This target, a MepB protein from Bacillales (possibly one domain of it), has the sequence: MKDFYRTLSFMNETIYRPIGLLIGNIQAEEQNAKYKAGTFQLSHKTIRFRVANNTPNKIGQFVAVWKKDDENKNRPYTYDEALDLLVVTVFKNRYEYGQFIFPKDILLKNNLLKTDSTEGKMGFRVYPEWDRPESSQGLKTQKWQLRYFIDMKEKKRTELLKWFGQ

The starting binder, a nanobody of 119 residues, has the sequence: QVQLQESGGGLVQSGGSLRLSCAASRNIGTFSVMGWYRQAPGNQRELVASITRDGSAYYVDSVKGRFTISRDIAENTVYLQMNSLNPEDTAVYYCKGVLIRGGSLTAYWGKGTQVTVSS

Backbone model:
């Protein structure tokens, strides 16, 4: 809980405020808290936020995107339950990081959201540009994911605005 | 529990006007954002206009100057005034509301209302 708010405060100060995006309606989520989970509004878009985690001896990072159903069991989010964007933050080190900005329709296209014809997923692996996957599956996954990736260097931060009609 | 119901769709000639209404079963002052989306056959559902709790409105470029989103908190209703309609505006229009529920922003959708613009 505290780690989510600290991370988001850092993002707001270093990314959102400087490029003119207004943050509000901030809610930390208990579900997926290991991934600094929460939701917030960013200008007119609704955001589901995560920080991916390293796993020992594996290339890429893992992120969970599940919720509890009425029987207290984990399940994927449905297309209608999805917010406008899933933002997955990945740290290269303590100070350098990037974000994947996944629109809900891209999540659907890649079977991450549940519908009558898709199962969705409760978690998946992300591959930022600095990871070098060796398997063909990892390379294919990285290729489509990098279309939605922004290295949050100061000169590249404004690329985020394309998701807000800028 | 949270229900949104659209109305006001129909058939209209090009250049005409329609006013869509979205009645909510809950005080719309509690929604973080409400908005109108549309979906033409074969396309994905796309944002048209939205209004935040503080009353700020956002419009996609294709409808700026022609469409106006507004709300009446006393009537628990969000409106979309659509002027200067053209055939490209033909779609099912959906109302969306987002509020905090169970510790998360949670989206709710209406069932949609058809708008058809003939030439």
């Amino acid at each position: 809980m505290k780690d989510f708010y600290r991370t988001l405060s850092f993002m707001n100060e270093t990314i959102y405020r400087p490029i003119g995006l207004l943050i509000g309606n901030i809610q930390a989520e208990e579900q997926n808290a290991k991934y600094k989970a929460g939701t917030f509004q960013l200008s007119h878009k609704t955001i589901r936020f995560r920080v991916a985690n390293n796993t020992p001896n594996k290339i890429g990072q893992f992120v969970a995107v599940w919720k509890k159903d009425d029987e207290n069991k984990n399940r994927p989010y449905t297309y209608d339950e999805a917010l406008d964007l899933l933002v997955v933050t990945v740290f290269k080190n303590r100070y350098e990081y990037g974000q994947f900005i996944f629109p809900k329709d891209i999540l659907l296209k890649n079977n991450l959201l549940k519908t009558d014809s898709t199962e969705g997923k409760m978690g998946f692996r992300v591959y930022p540009e600095w990871d070098r996957p060796e398997s063909s599956q990892g390379l294919k996954t990285q290729k489509w994911q990098l279309r939605y990736f922004i290295d949050m260097k100061e000169k590249k931060r404004t690329e985020l605005l394309k998701w807000f009609g800028q | 529990q949270v229900q949104l119901q659209e109305s006001g769709g129909g058939l209209v000639q090009s250049g005409g006007s329609l006013r869509l209404s979205c009645a909510a079963s809950r005080n719309i002052g509690t929604f973080s954002v409400m908005g109108w989306y549309r979906q033409a056959p074969g396309n994905q559902r796309e944002l048209v206009a939205s209004i935040t709790r503080d009353g700020s409105a956002y419009y996609v470029d294709s409808v700026k100057g022609r469409f106006t989103i507004s709300r009446d908190i006393a009537e628990n209703t969000v409106y979309l005034q659509m002027n200067s309609l053209n055939p490209e505006d033909t779609a099912v229009y959906y109302c969306k509301g987002v509020l905090i529920r169970g510790g998360s922003l949670t989206a709710y959708w209406g069932k949609g209302t058809q708008v058809t613009v003939s030439s």

Both chains are numbered sequentially from their first residue, so the nanobody numbers do not follow an antibody scheme. Nothing here was measured at the bench: the structures are modelled, and each swap was judged by how favorably a structure prediction model rated the resulting interface.

Begin with the site as the starting binder saw it. The target offered a strand patch (T39, F40, T46), flanking loops (N25, Q27, E29, H44) and several acidic residues (D80, D84, D105). The binder's CDR3 did most of the work. Its L105 packed on T39, F40 and T46 and made a backbone H-bond to T39; V98 packed on T46, I100 on Q27, and S104 packed on and H-bonded to E29. K96 formed a salt bridge with D84. In CDR1, S32 packed on N25; in CDR2, Y58 packed on H44. From the framework, Y37 H-bonded to D84, Q44 packed on D105, and W109 packed on D80 and H-bonded to its backbone.

Each design below was built on the best one so far, called the parent. Try to guess each result from the heading before reading on.

Design 1: A57N + L105T

In the presence of A57N + L105T, binding to the target was predicted to be about unaffected, and the parent stayed as it was. Binder residue 57, in CDR2, had no steady target contact before or after. At 105, threonine kept its packing on T39 but lost F40 and T46, while gaining a side-chain H-bond to T39 and backbone H-bonds to E29 and R48. The binder also shifted slightly in place. Perhaps the new polar contacts made up for the lost greasy ones.

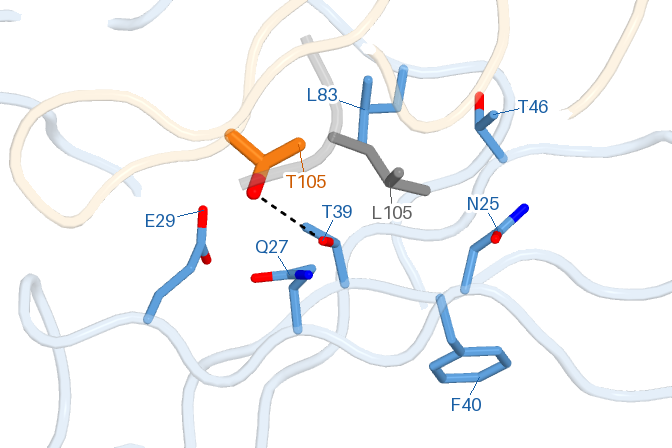
Close-up of L105T, with the old side chain in gray, the new one in orange and target residues including T39, F40 and T46 in blue. These views use one predicted model apiece and draw its polar contacts as dashes; some don't hold up in repeat predictions, and the text doesn't count them.

Design 2: I100Q + S104R

Logged I100Q + S104R. Predicted affinity for the target: much worsened. The parent was kept. In it, I100 packed on Q27, and S104 packed on and H-bonded to E29. The model could not place the variant reliably, so its new contacts cannot be read. Arginine's charge should suit E29, so its much greater size may have been the problem; the pair was not separated.

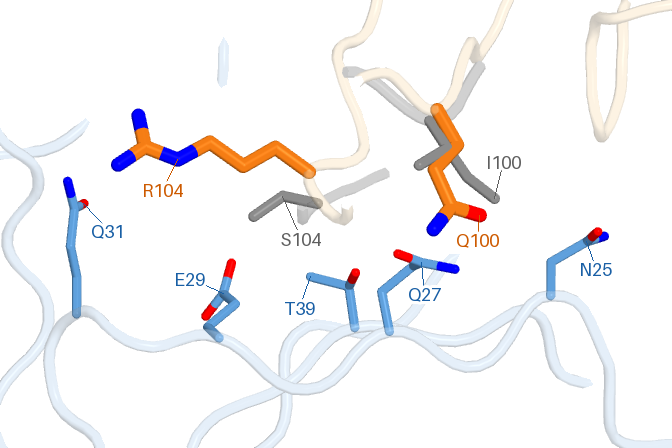
Close-up of S104R and I100Q, the variant laid onto the earlier design's pose, with target residues including Q27, E29 and T39.

Design 3: S50G + L105T

Comment attached to S50G + L105T: predicted to hurt binding badly. The parent stayed. S50, in CDR2, had only grazed H44, and L105 was the main contact with the strand patch. Again no trustworthy placement emerged. L105T had been tolerated beside A57N, which makes S50G the likelier culprit, though S50G was never tested alone.

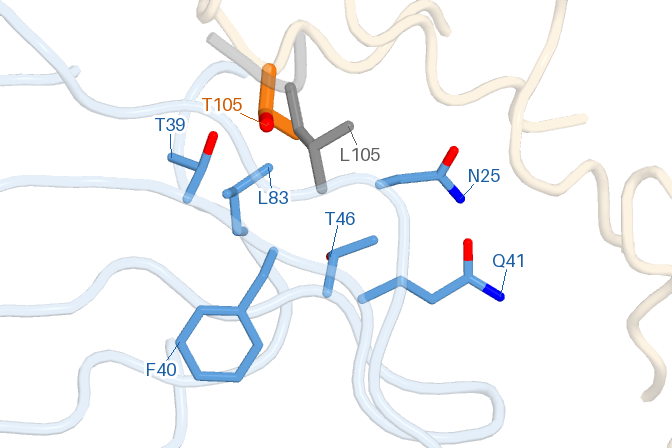
Close-up of L105T, the variant laid onto the earlier design's pose, with target residues including T39, F40 and T46.

Design 4: S32Q + I100F

Carrying S32Q + I100F, the binder was modelled as forming a far weaker interaction with the target than the parent did, so the swaps were dropped. S32 had packed on N25 and I100 on Q27, two neighbors on the same target loop. The variant's pose was too uncertain to show what replaced those contacts. Both new side chains are larger, so crowding is a possible cause.

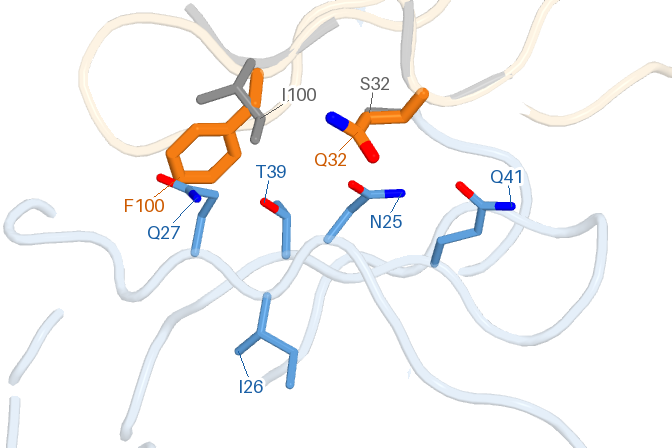
Close-up of S32Q and I100F, the variant laid onto the earlier design's pose, with target residues including N25, Q27 and Q41.

Design 5: I100V + L105M

After I100V + L105M, the binder was predicted to hold on to the target far more loosely than the parent did. The parent was retained. Both swaps are conservative, exchanging one greasy side chain for another at the positions facing Q27 and the T39/F40/T46 patch. With no dependable pose, the contacts do not explain so large a drop.

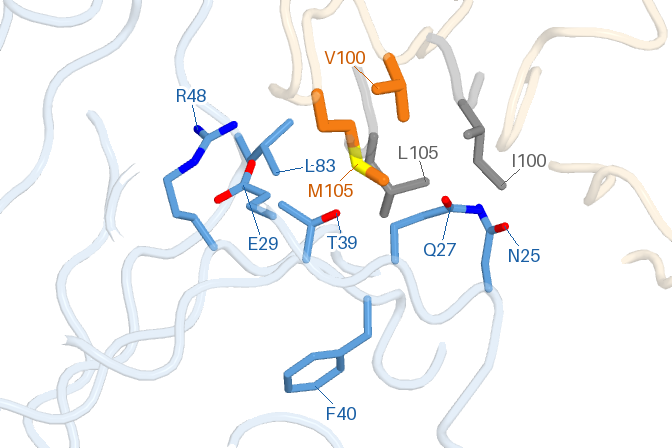
Close-up of L105M and I100V, with target residues including Q27, T39 and F40.

Design 6: T30I + K96R

In the computed complex with the target, the T30I + K96R variant bound more favorably than the parent, and it became the new parent. Residue 30, in CDR1, touched nothing steadily on the target in either form. At 96, arginine kept the salt bridge with D84 that lysine had made. Nearby, I100 now packed on N25 as well as Q27. Arginine can form more H-bonds than lysine, which may have helped, but the listed contacts barely changed and the two swaps were not separated.

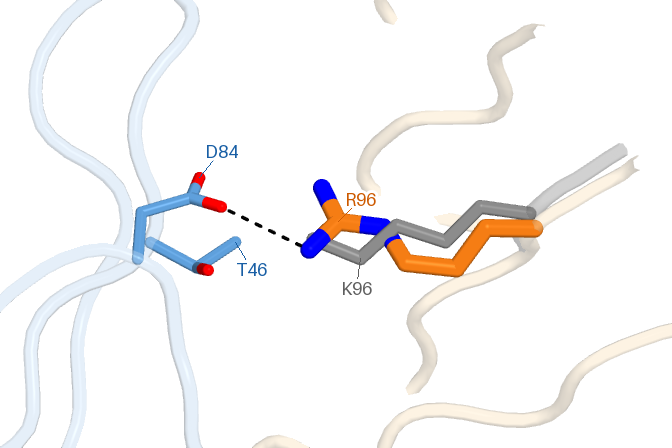
Close-up of K96R, with target residues T46 and D84.

Design 7: R53L + R96P

In the presence of R53L + R96P, binding to the target was predicted to be strongly diminished, and both swaps were discarded. R53, in CDR2, had only brushed N25. As leucine it packed on N25, T39, F40, T46 and L83 and made a backbone H-bond to T39, but in a different overall pose. P96 had no steady target contact. Proline carries no charge, so the salt bridge with D84 was gone, a plausible part of the loss.

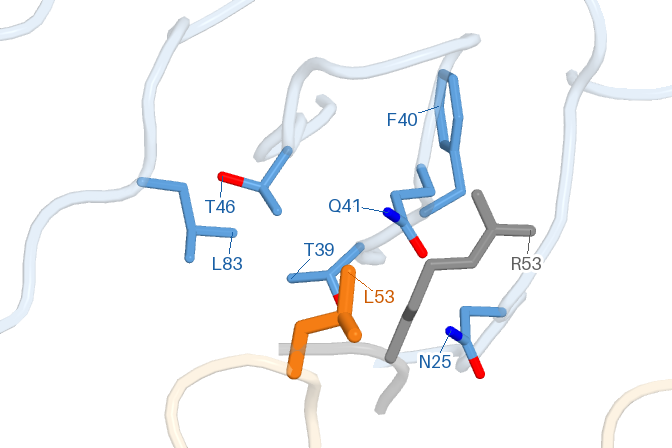
Close-up of R53L, the old binder laid onto the new pose, with target residues including T39, F40 and L83.

Design 8: R96K + V98L

Logged R96K + V98L. Predicted affinity for the target: much worsened. The parent remained. R96 had bridged to D84 and V98 had packed on T46. Lysine keeps the positive charge and leucine stays greasy, so on paper both are mild swaps. The variant had no reliable placement, and the contacts give no clear reason for the fall.

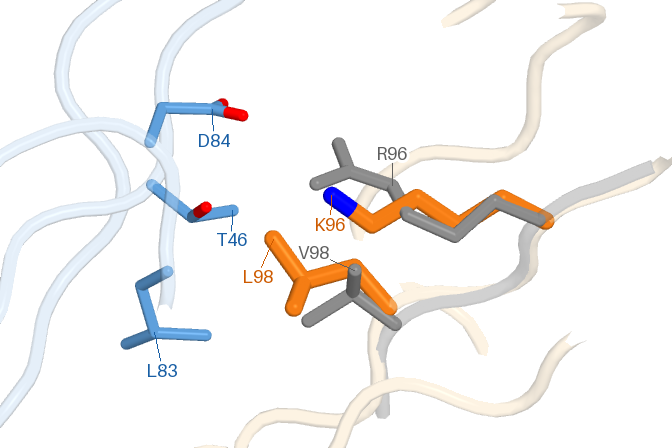
Close-up of V98L and R96K, the variant laid onto the earlier design's pose, with target residues T46, L83 and D84.

Design 9: V98T + L105S

Comment attached to V98T + L105S: predicted to hurt binding badly. The parent was unchanged. V98 had packed on T46, and L105 on T39, F40, T46 and L83. Both swaps put a polar side chain where a greasy one had been. Weaker packing against the strand patch is a reasonable inference, though the variant's own pose was too unsure to confirm it.

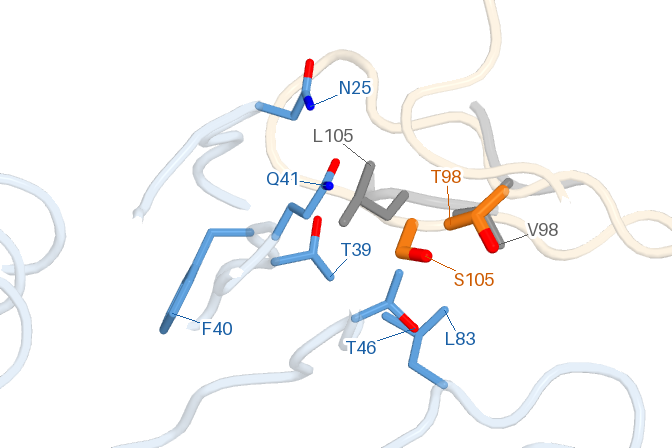
Close-up of L105S and V98T, the variant laid onto the earlier design's pose, with target residues including T39, F40 and T46.

Design 10: V33Y + G103E

Carrying V33Y + G103E, the binder was modelled as forming a far weaker interaction with the target than the parent did. Neither swap was kept. V33, in CDR1, had lightly touched Q41, H44 and T46; G103, in CDR3, had skimmed Q27, A28 and E29. No believable pose came out. A glutamate at 103 would put negative charge near the target's E29, so repulsion may have contributed.

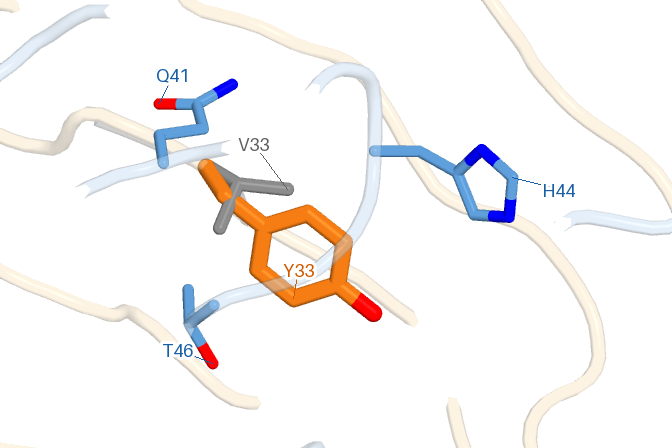
Close-up of V33Y, the variant laid onto the earlier design's pose, with target residues Q41, H44 and T46.

Design 11: I100T + A107P

After I100T + A107P, the binder was predicted to hold on to the target more tightly than the parent did, and this variant became the new parent. T100 kept the packing on Q27 but gave up N25. At 107, alanine had only skimmed D80, whereas proline packed on E81 and L83. S104 gained an H-bond to E29, while S32 lost one to N25. The larger side chain at 107 probably accounts for the added packing there; the pair shares the credit.

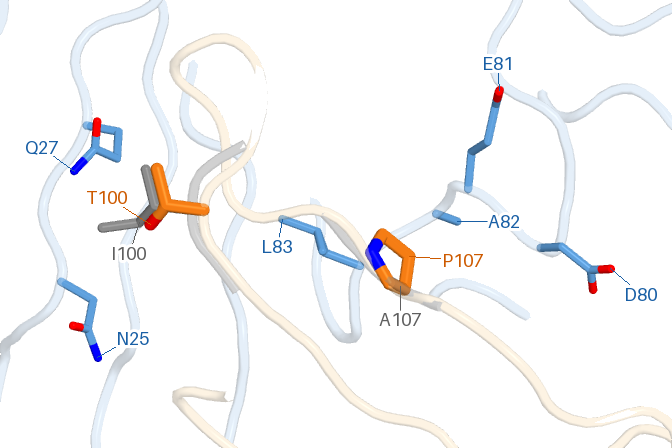
Close-up of A107P and I100T, with target residues including Q27, E81 and L83.

Design 12: S32Q + L105V

In the computed complex with the target, the S32Q + L105V variant bound far less favorably than the parent, which was kept. Q32 still only grazed N25. V105 packed on Q27, T39 and L83 but lost F40 and T46, and its backbone H-bond went to R48 instead of T39. Elsewhere R96 gained an H-bond to T46, but V98 stopped packing on T46, S104 stopped packing on E29, and the framework's R45 lost its salt bridge with D80. That lost charge pairing may explain part of the drop.

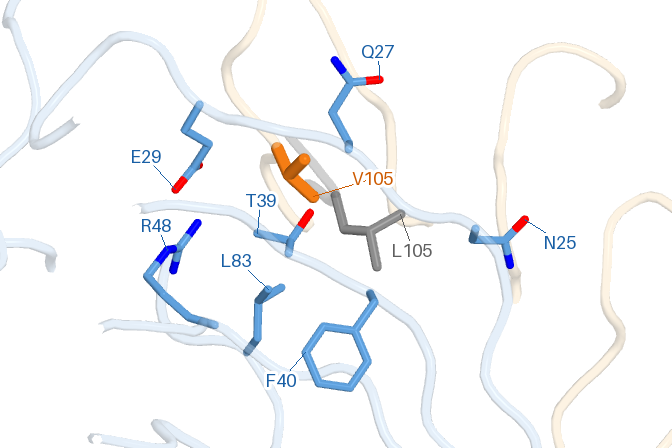
Close-up of L105V, with target residues including T39, F40, R48 and L83.

Design 13: R96K + V98A

In the presence of R96K + V98A, binding to the target was predicted to be strongly diminished, and the parent stood. K96 kept the salt bridge with D84 and added an H-bond to T46. A98 barely reached T46, where valine had packed. S32 gained an H-bond to N25, and V33 packed on Q41. Alanine's smaller size probably cost packing, but that seems modest beside so large a drop.

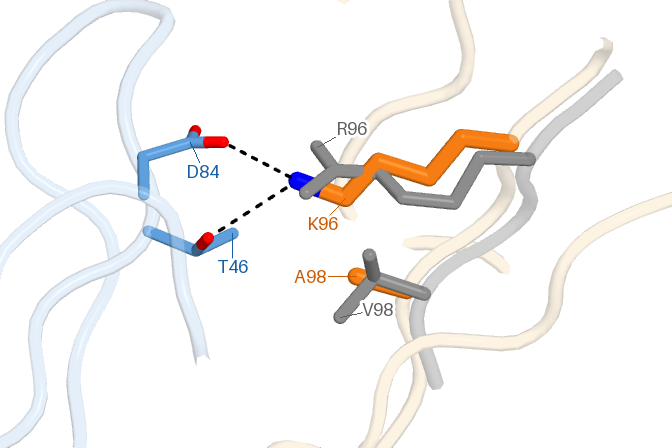
Close-up of R96K and V98A, with target residues T46 and D84.

Design 14: S32D + L105R

Logged S32D + L105R. Predicted affinity for the target: much worsened. The parent was retained. D32 made only faint contact with N25. R105 packed on N25, T39, F40 and L83 and H-bonded to T39 and to the backbone of N25, but lost T46 and the backbone H-bond to T39. The binder shifted, and S104 lost both its contacts with E29. Placing a charge where leucine had packed may have been costly.

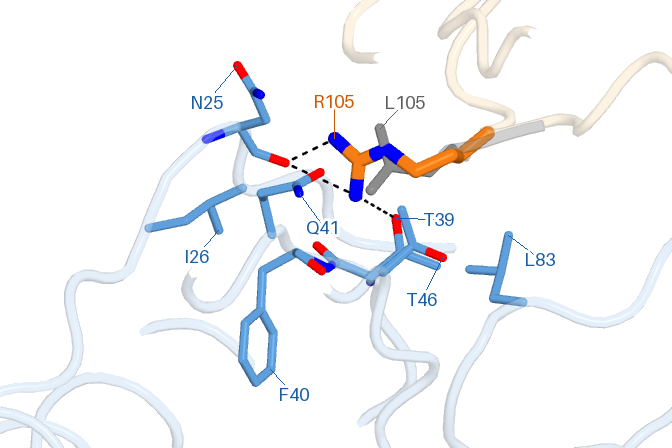
Close-up of L105R, with target residues including N25, T39, F40 and L83.

Design 15: S32Y + L105P

Comment attached to S32Y + L105P: predicted to hurt binding badly. Neither swap was carried forward. Y32 actually gained contacts, packing on N25 and H-bonding to Q27, and T100 also H-bonded to Q27. But P105 lost F40, T46 and the backbone H-bond to T39, while R45 lost its salt bridge with D80 and S104 its packing on E29. Proline has less backbone H-bonding capacity than leucine, which may be why the T39 bond vanished.

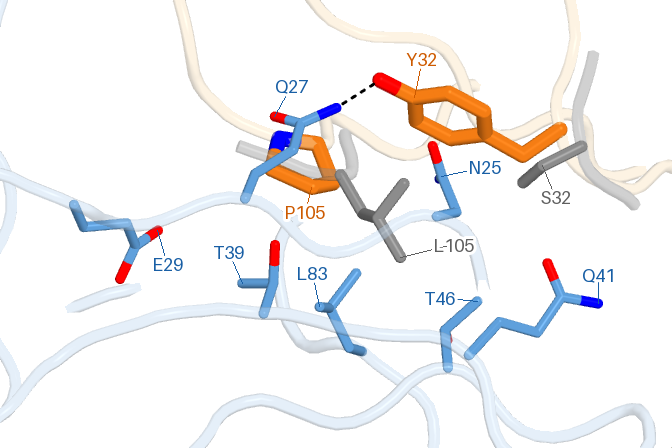
Close-up of L105P and S32Y, with target residues including N25, Q27, T39 and T46.

Design 16: S50Y + G103S

Carrying S50Y + G103S, the binder was modelled as forming a far weaker interaction with the target than the parent did. The parent stayed in place. S50 had only grazed H44, and G103 had lightly touched Q27, A28 and E29. The variant had no dependable pose, and such faint starting contacts do not explain the size of the loss.

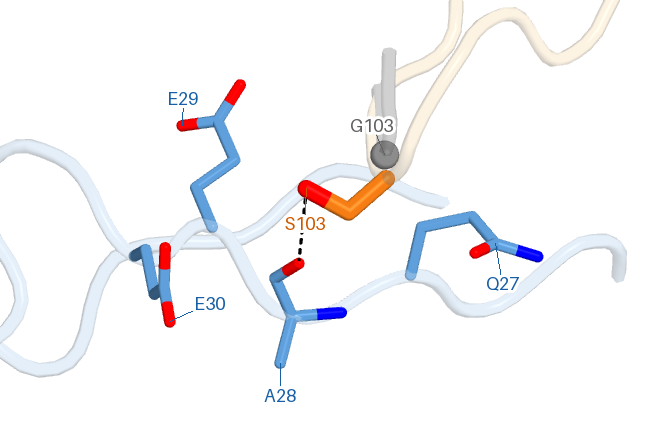
Close-up of G103S, with target residues Q27, A28, E29 and E30.

Design 17: T100Q + P107M

After T100Q + P107M, the binder was predicted to hold on to the target far more loosely than the parent did, so both swaps were set aside. T100 had packed on Q27, and P107 on E81 and L83. The model settled on no convincing arrangement for the variant. Both new side chains are longer and more flexible, so holding them in place may have carried a cost.

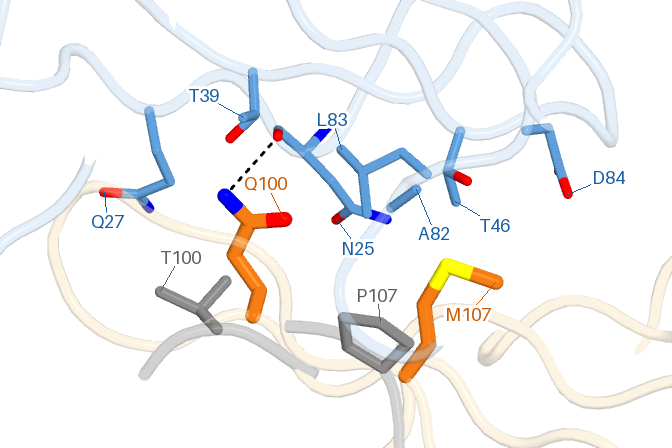
Close-up of P107M and T100Q, with target residues including Q27, L83 and D84.

Design 18: T52V + Y58R

In the computed complex with the target, the T52V + Y58R variant bound more favorably than the parent and replaced it. Both positions are in CDR2. T52 had only touched Q41, S43 and H44 lightly; V52 packed on H44. R58 kept tyrosine's packing on H44, added Q166, and H-bonded to the backbone of F164. S50 gained an H-bond to H44, while Y37 lost its H-bond to D84. Arginine's long, polar side chain plausibly allowed the extra contacts at 58, but the two swaps were not tested apart.

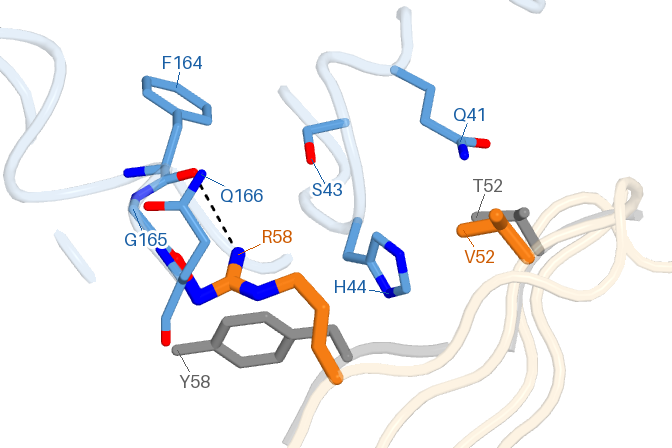
Close-up of Y58R and T52V, with target residues including H44, F164 and Q166.

The best design overall was this last one, predicted to bind far better than the starting binder. It carries T30I, T52V, Y58R, K96R, I100T and A107P: QVQLQESGGGLVQSGGSLRLSCAASRNIGIFSVMGWYRQAPGNQRELVASIVRDGSARYVDSVKGRFTISRDIAENTVYLQMNSLNPEDTAVYYCRGVLTRGGSLTPYWGKGTQVTVSS

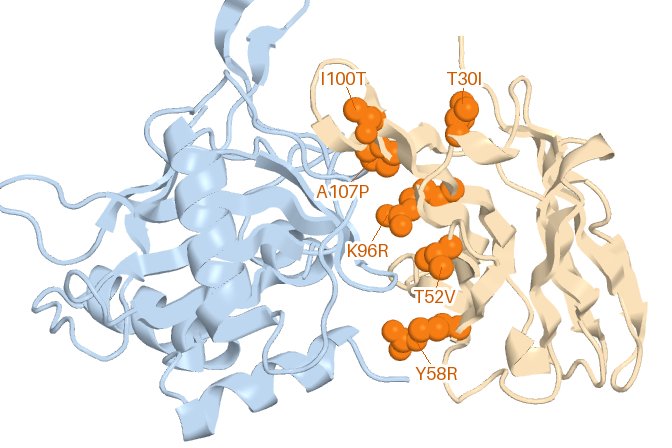
The whole final complex, with the target in pale blue, the binder in pale orange and the side chains that differ from the start as orange spheres.

What this target wants from a binder

The predictions favor a greasy anchor on the strand patch. Leucine at binder position 105 covers T39, F40, Q41, T46 and L83. Methionine, valine, serine, arginine and proline there all came with large losses, and threonine held level only once, beside A57N. Valine at 98 packs on T46; leucine, threonine and alanine all fell, always with a second swap.

They also favor positive charge facing the target's acidic residues: arginine at 96 for D84, and framework R45 for D80. Lysine at 96 also bridged to D84, but both returns to it came with a change at 98 and fared badly. Proline there lost the bridge.

Along the N25 to E29 loop, small residues did best: S32, T100, G103 and S104. Larger replacements failed at each, though always in pairs, and size is not the whole story, since valine at 100 and serine at 103 failed too. Proline at 107 adds packing on E81 and L83.

Around H44, the predictions favor serine at 50, valine at 52 and a long, polar arginine at 58 that reaches F164 and Q166. Glycine and tyrosine at 50 both came with large losses.

Avoid, then, trimming or charging the 105 anchor, giving up the positive charge at 96, and adding bulk beside the N25 to E29 loop. Because every design changed two positions at once, treat each single-residue lesson as a strong hint, best tested by making that swap alone.